A proline in a surface loop, next to an alanine-rich helix, marks the site considered here on an Appr-1-p processing domain protein from Actinomycetes. The binder is a nanobody.

Target sequence, possibly one domain of the protein: MPTTHTTGDLLTLGLPALAHGCNCRGSMAGGIARQVRERWPALVREYERRCLAGEFRLGDVMPWETPEGVVVYNLATQVERGADARLEAIDATVRAALADAAARGIDRLGVPHLGSGIGGLRWPDVWKLLEDAGAGSPVELVVVGRVHRDRG

Starting nanobody: QGQLVESGGGLVQPGGSLRLSCADAGDISNVVARAWYRQAPGKERELVARISRSDNTKYADFVKGRFTISRDNAKSTLYLQMNSLKPEDTAMYYCARWDLNKSLNVMYIYWGQGTRVTVSA

Modelled complex:
Amino acid sequence: MPTTHTTGDLLTLGLPALAHGCNCRGSMAGGIARQVRERWPALVREYERRCLAGEFRLGDVMPWETPEGVVVYNLATQVERGADARLEAIDATVRAALADAAARGIDRLGVPHLGSGIGGLRWPDVWKLLEDAGAGSPVELVVVGRVHRDRG
Amino acid sequence: QGQLVESGGGLVQPGGSLRLSCADAGDISNVVARAWYRQAPGKERELVARISRSDNTKYADFVKGRFTISRDNAKSTLYLQMNSLKPEDTAMYYCARWDLNKSLNVMYIYWGQGTRVTVSA
């Protein structure tokens, strides 16, 4: 499937599934991860439990079925907090999330600009990985960018 | 596996119709989706339509309601009904399927040999 790009709020676009990048240290403090923490506290408790037990390592995926029926894919894209995102982990975790979504009969998976900005990766490199992952999948990969309006 | 066989291609005038078929003799228990792709000379292969295991369909924007993807109840044959054909629809048409290996959580795509569609006056 072609990977598509749109703008909006990943959590409110009515997508049947969404994914976001996670560290392996059990912290969801900033950006989209903070919104996930605020909306689904039970998700965060299981993520933290797995991190502390050494059961959430780079390249792992934790699917979470929300009460609303949305599936949230928590992607181990970095070990440490901050600028530690890994291209190979993004590739592996996105492909695994797409495979799990296909198995569930889910037809679209929303992702943010994974690993770029705070994560320290260059967006063109990440975009190429997302295009290639989408091309190998029957699930539509929808990249959701934020509207950036700098009005003070 | 590599046993996808397309048929129903040919020469047709603009505004005409064709029905493509894709026979799949393999085990379909792991198939999560099927699709039609096309490739015009000098262009990259592009999606035409996809149908998922749950019958969710997606069409490329250029289709604009002219084509319909479907399958039989046994899920062994995939169809593409093509109406209101245009010269720009001239291409090799391929069927594809995605198989899921659940143990490895990996998807594989398999391609047919293709069937040629030519739309010319």

Every structure and binding outcome described here is computed rather than measured. Residues are numbered sequentially along each chain, without an antibody scheme. All replacements are in the nanobody, and each mutant is compared with the baseline, the best design so far.

What does p.Lys58His do? In CDR2, Lys58 rests against target Met1 and forms a salt bridge with target Glu140.

Result: Predicted binding is about the same, and the baseline stays. His58 keeps the Met1 contact without the salt bridge, while binder Ile109 now meets target Gly136. The charge pair may add little, or the new contact may offset its loss.

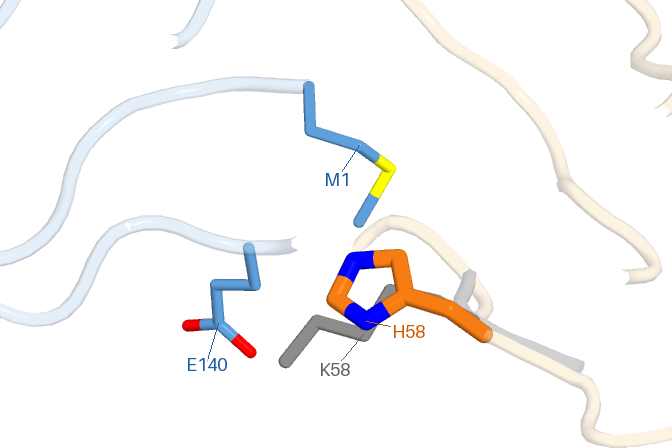
Close-up of p.Lys58His, with the old side chain gray, the new one orange, and target Met1 and Glu140 blue. Each close-up shows one of several predicted models, with close polar atoms joined by dashes; only those that persist from model to model count as bonds in the text.

How does p.Arg50His fare? This CDR2 arginine lies against target Met1 and Pro138 and hydrogen-bonds to the proline's backbone.

Result: The mutant is predicted to bind far worse and is dropped. It has no reliably modelled position on the target. Histidine is probably too short to reproduce arginine's packing and reach the backbone carbonyl.

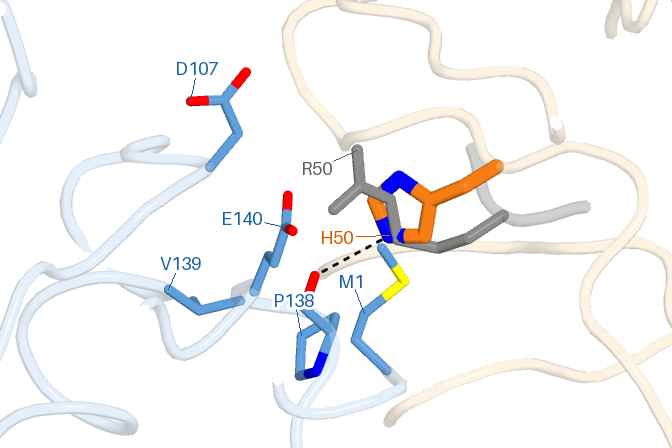
The p.Arg50His replacement beside target Met1, Asp107, Pro138 and Glu140.

What follows from p.Trp98Phe? In CDR3, Trp98 covers target Ser137 and Pro138 and hydrogen-bonds to the backbone of target Gly136.

Result: Expected binding hardly changes, so Trp98 remains. Phenylalanine touches all three residues, though its ring cannot donate a hydrogen bond. Binder Ile109 gains contact with target Gly136, while binder Met107 loses target Leu98, Ala99 and Ser137. Aromatic packing may matter more here than the bond.

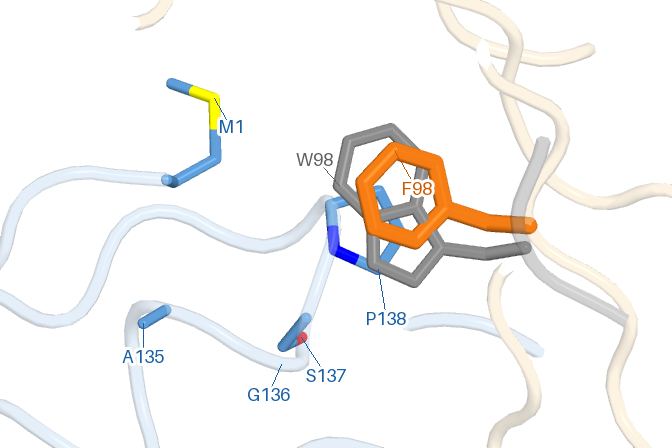
Target Gly136, Ser137 and Pro138 around p.Trp98Phe.

What is the effect of p.Met107Ile? This CDR3 methionine spans Leu98 and Ala99 on the target's helix and Ser137 and Pro138 on its loop.

Result: This mutant is predicted to bind better and becomes the baseline. Ile107 touches the same residues except Leu98, so added contacts do not explain the gain. A branched, less flexible hydrophobic side chain may give up less freedom on settling between helix and loop.

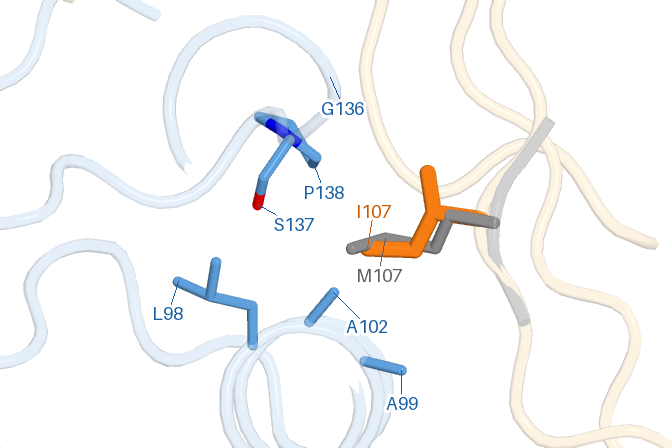
The p.Met107Ile replacement with target Leu98, Ala99, Ser137 and Pro138.

How does p.Ile107Tyr compare? The baseline's isoleucine sits against target Ala99, Ser137 and Pro138.

Result: Far worse binding is predicted, and Ile107 is kept. No dependable model of the complex emerges. A space that accepts methionine and isoleucine probably cannot hold a broad ring with a polar tip.

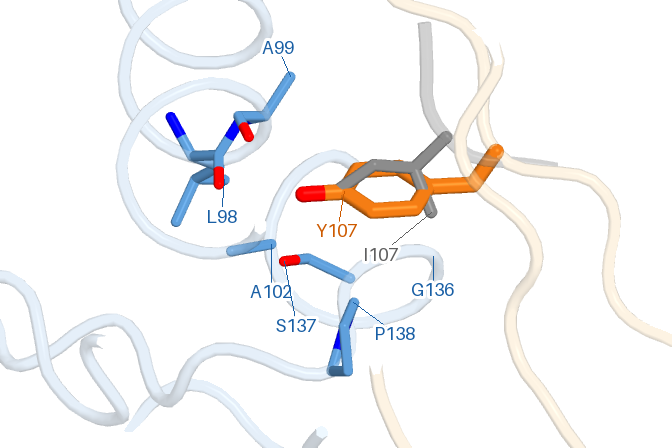
A view of p.Ile107Tyr near target Ala99, Ala102, Ser137 and Pro138.

What happens with p.Leu100Val? In CDR3, Leu100 contacts Ala99 and Ala103 on the target's helix.

Result: The two designs are predicted to bind about equally, leaving the baseline unchanged. Val100 only grazes target Ala99 and Ala102, and binder Asn105 loses its hydrogen bond to target Ala96. New contacts may compensate: binder Ser54 bonds to the backbone of target Gly105, and binder Leu104 and Ile107 reach target Ala103 and Leu98, respectively.

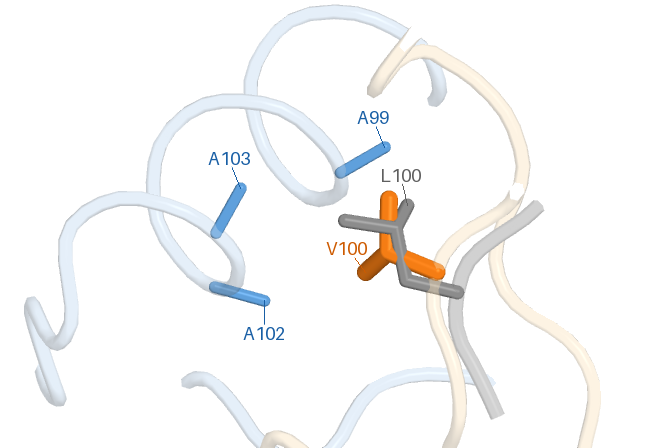
Target Ala99, Ala102 and Ala103 beside p.Leu100Val.

What comes of p.Val32Trp? This CDR1 valine leans on target Ala102.

Result: With tryptophan, the nanobody is predicted to bind far worse, so Val32 stays. The mutant cannot be placed on the target with confidence. Since valine already reaches the helix, a bulky indole likely has no room.

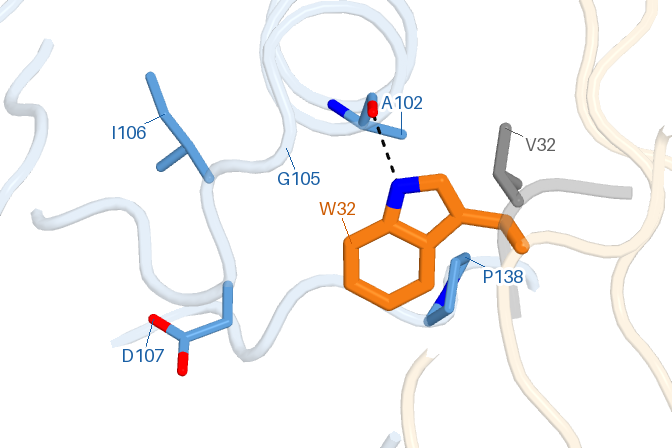
The p.Val32Trp replacement near target Ala102, Gly105, Asp107 and Pro138.

Where does p.Asn105Leu lead? In CDR3, Asn105 hydrogen-bonds to the backbone of target Ala96.

Result: Better binding is predicted, and Leu105 joins Ile107 in the baseline. Leucine gives up the bond and lies along target Ala96, Ala99 and Asp100, while binder Arg50 gains contact with target Asp107. The helix's exposed methyl groups probably suit a nonpolar partner better than an amide.

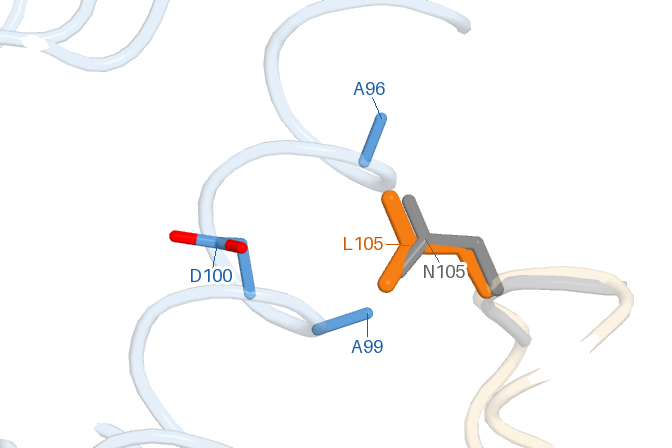
Target Ala96, Ala99 and Asp100 around p.Asn105Leu.

How does p.Trp98Tyr fare? The baseline's tryptophan still bonds to the backbone of target Gly136 and covers target Ser137 and Pro138.

Result: Modelled binding is essentially level, and the baseline holds. Tyr98 retains the packing without the hydrogen bond. Binder Ile109 picks up target Gly136, and binder Arg50 leaves target Asp107. As with phenylalanine, an aromatic ring seems sufficient.

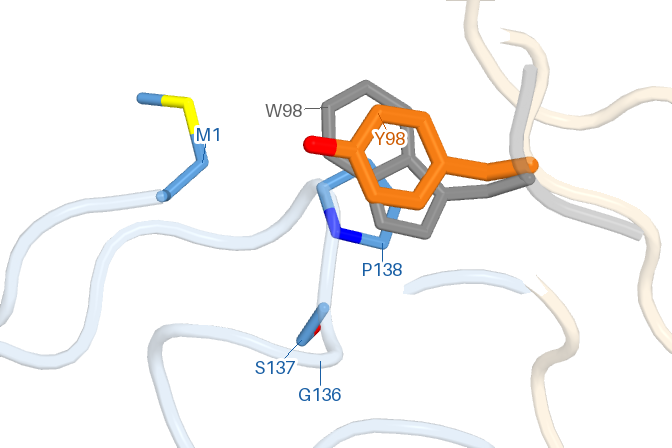
A view of p.Trp98Tyr with target Met1, Gly136, Ser137 and Pro138.

What do p.Arg50Met, p.Leu105Val and p.Val106Ile do together? Arg50 contacts target Met1, Asp107 and Pro138, bonding to the proline's backbone. Leu105 lies along target Ala96, Ala99 and Asp100, and its CDR3 neighbour Val106 brushes Ala99.

Result: The combination is predicted to bind far worse and is discarded. It yields no trustworthy bound arrangement. Losing arginine's hydrogen bond is a plausible cause, given the histidine mutant at position 50, but the three effects cannot be separated.

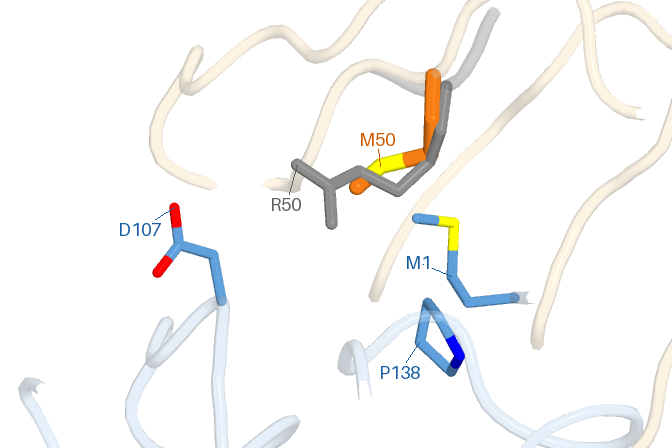
The p.Arg50Met replacement with target Met1, Asp107 and Pro138.

What does p.Ser54Asn do? This CDR2 serine has no consistent contact with the target.

Result: Predicted binding is much the same, so the baseline keeps serine. The longer asparagine just brushes target Gly105, apparently too lightly to matter in this mutant.

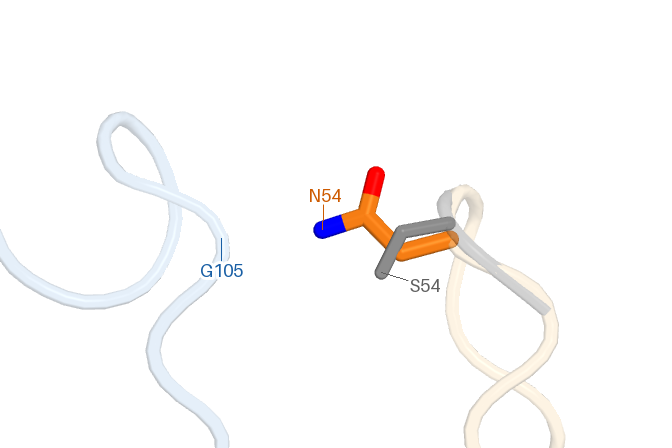
Target Gly105 beside p.Ser54Asn.

What about p.Asp55Gly? Asp55, next along CDR2, also lacks a lasting target contact.

Result: The mutant is expected to bind about as well as the baseline and is not carried forward. Glycine makes no steady contact either, suggesting that this side chain contributes little to the interface.

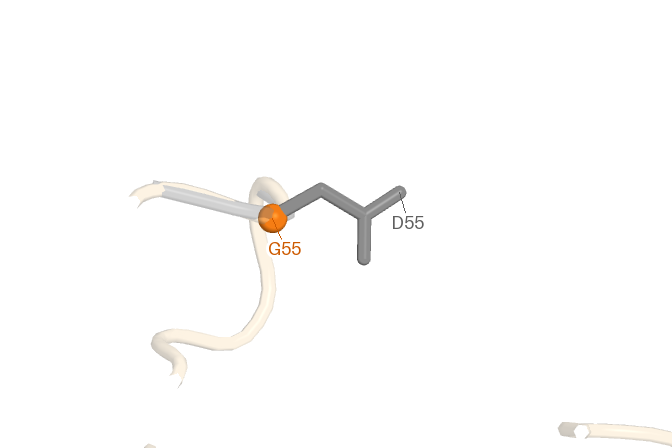
Close-up of p.Asp55Gly, with no target residue near enough to draw.

How does p.Val106Tyr compare? Val106 makes only glancing contact with target Ala99.

Result: Tyrosine gives worse predicted binding, and valine is retained. The ring still only skims Ala99, while target Asp107 loses its contact with binder Arg50 and its hydrogen bond with binder Asn56. Extra bulk in CDR3 may shift the nanobody enough to loosen CDR2.

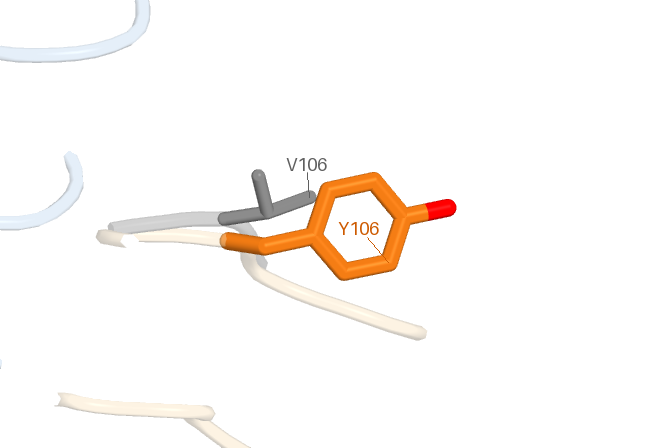
The p.Val106Tyr replacement, with no target residue close enough to be shown.

What is the effect of p.Ser52His? In CDR2, Ser52 lightly touches target Asp107.

Result: This mutant is predicted to bind far worse, so Ser52 remains. His52 presses against target Gly105, and binder Arg50 and Asn56 both stop packing against target Asp107. The ring probably crowds its neighbours away from the aspartate.

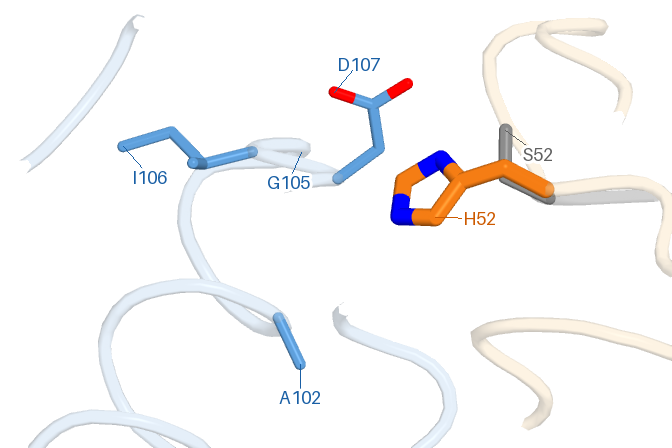
Target Ala102, Gly105, Ile106 and Asp107 around p.Ser52His.

What happens when p.Ser54Asn, p.Trp98Tyr and p.Leu100Val are combined? In the baseline, Ser54 has no regular partner and Leu100 meets target Ala99 and Ala103. Trp98 covers target Ser137 and Pro138 and bonds to the backbone of target Gly136.

Result: The triple mutant is predicted to bind better and becomes the baseline. Asn54 hydrogen-bonds to the backbone of target Gly105, Tyr98 keeps the loop packing without the bond, and Val100 touches both alanines. Binder Lys102, Ile107 and Ile109 gain target Ala103, Leu98 and Gly136, respectively. Binder Leu47 loses target Pro2, and binder Arg50 loses target Asp107.

Each replacement was about neutral alone, although p.Leu100Val was tested before Leu105 was present. Together they may let the nanobody settle a little differently, and none can take sole credit.

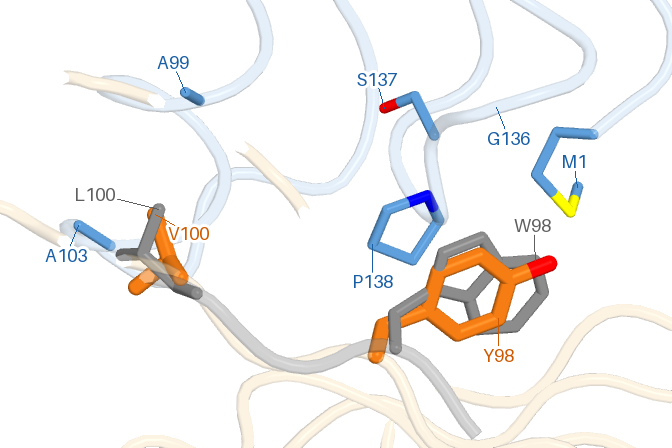
The p.Trp98Tyr and p.Leu100Val replacements with target Ala99, Ala103, Gly136, Ser137 and Pro138.

This last mutant is the best design overall and is predicted to bind far better than the start. It carries p.Ser54Asn, p.Trp98Tyr, p.Leu100Val, p.Asn105Leu and p.Met107Ile, and its interface is modelled with confidence.

Final nanobody: QGQLVESGGGLVQPGGSLRLSCADAGDISNVVARAWYRQAPGKERELVARISRNDNTKYADFVKGRFTISRDNAKSTLYLQMNSLKPEDTAMYYCARYDVNKSLLVIYIYWGQGTRVTVSA

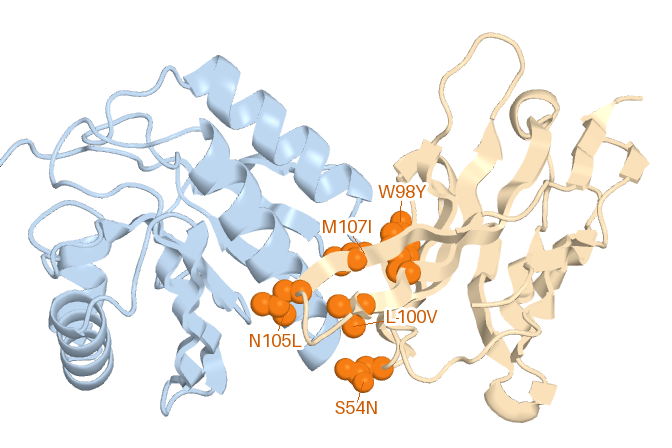
The whole final complex, with the target pale blue, the binder pale orange and the side chains that differ from the start as orange spheres.

Against this target, the predictions favor moderately sized aliphatic side chains along the helix. Binder Val32 meets target Ala102, binder Val100 meets target Ala99 and Ala103, and binder Leu105 meets target Ala96 and Asp100. Binder Ile107 links that helix to the loop around target Pro138, which binder Ala33 and an aromatic residue at position 98 also cover.

In CDR2, the predictions favor polar side chains of suitable reach: Arg50 for the backbone of target Pro138, a small Ser52 alongside Asn56 for target Asp107, and Asn54, in the company of Tyr98 and Val100, for the backbone of target Gly105. The salt bridge from binder Lys58 and the side chain of binder Asp55 appear less important. The changes to avoid, by these predictions, are removing binder Arg50 and placing bulky rings at binder positions 32, 52, 106 or 107.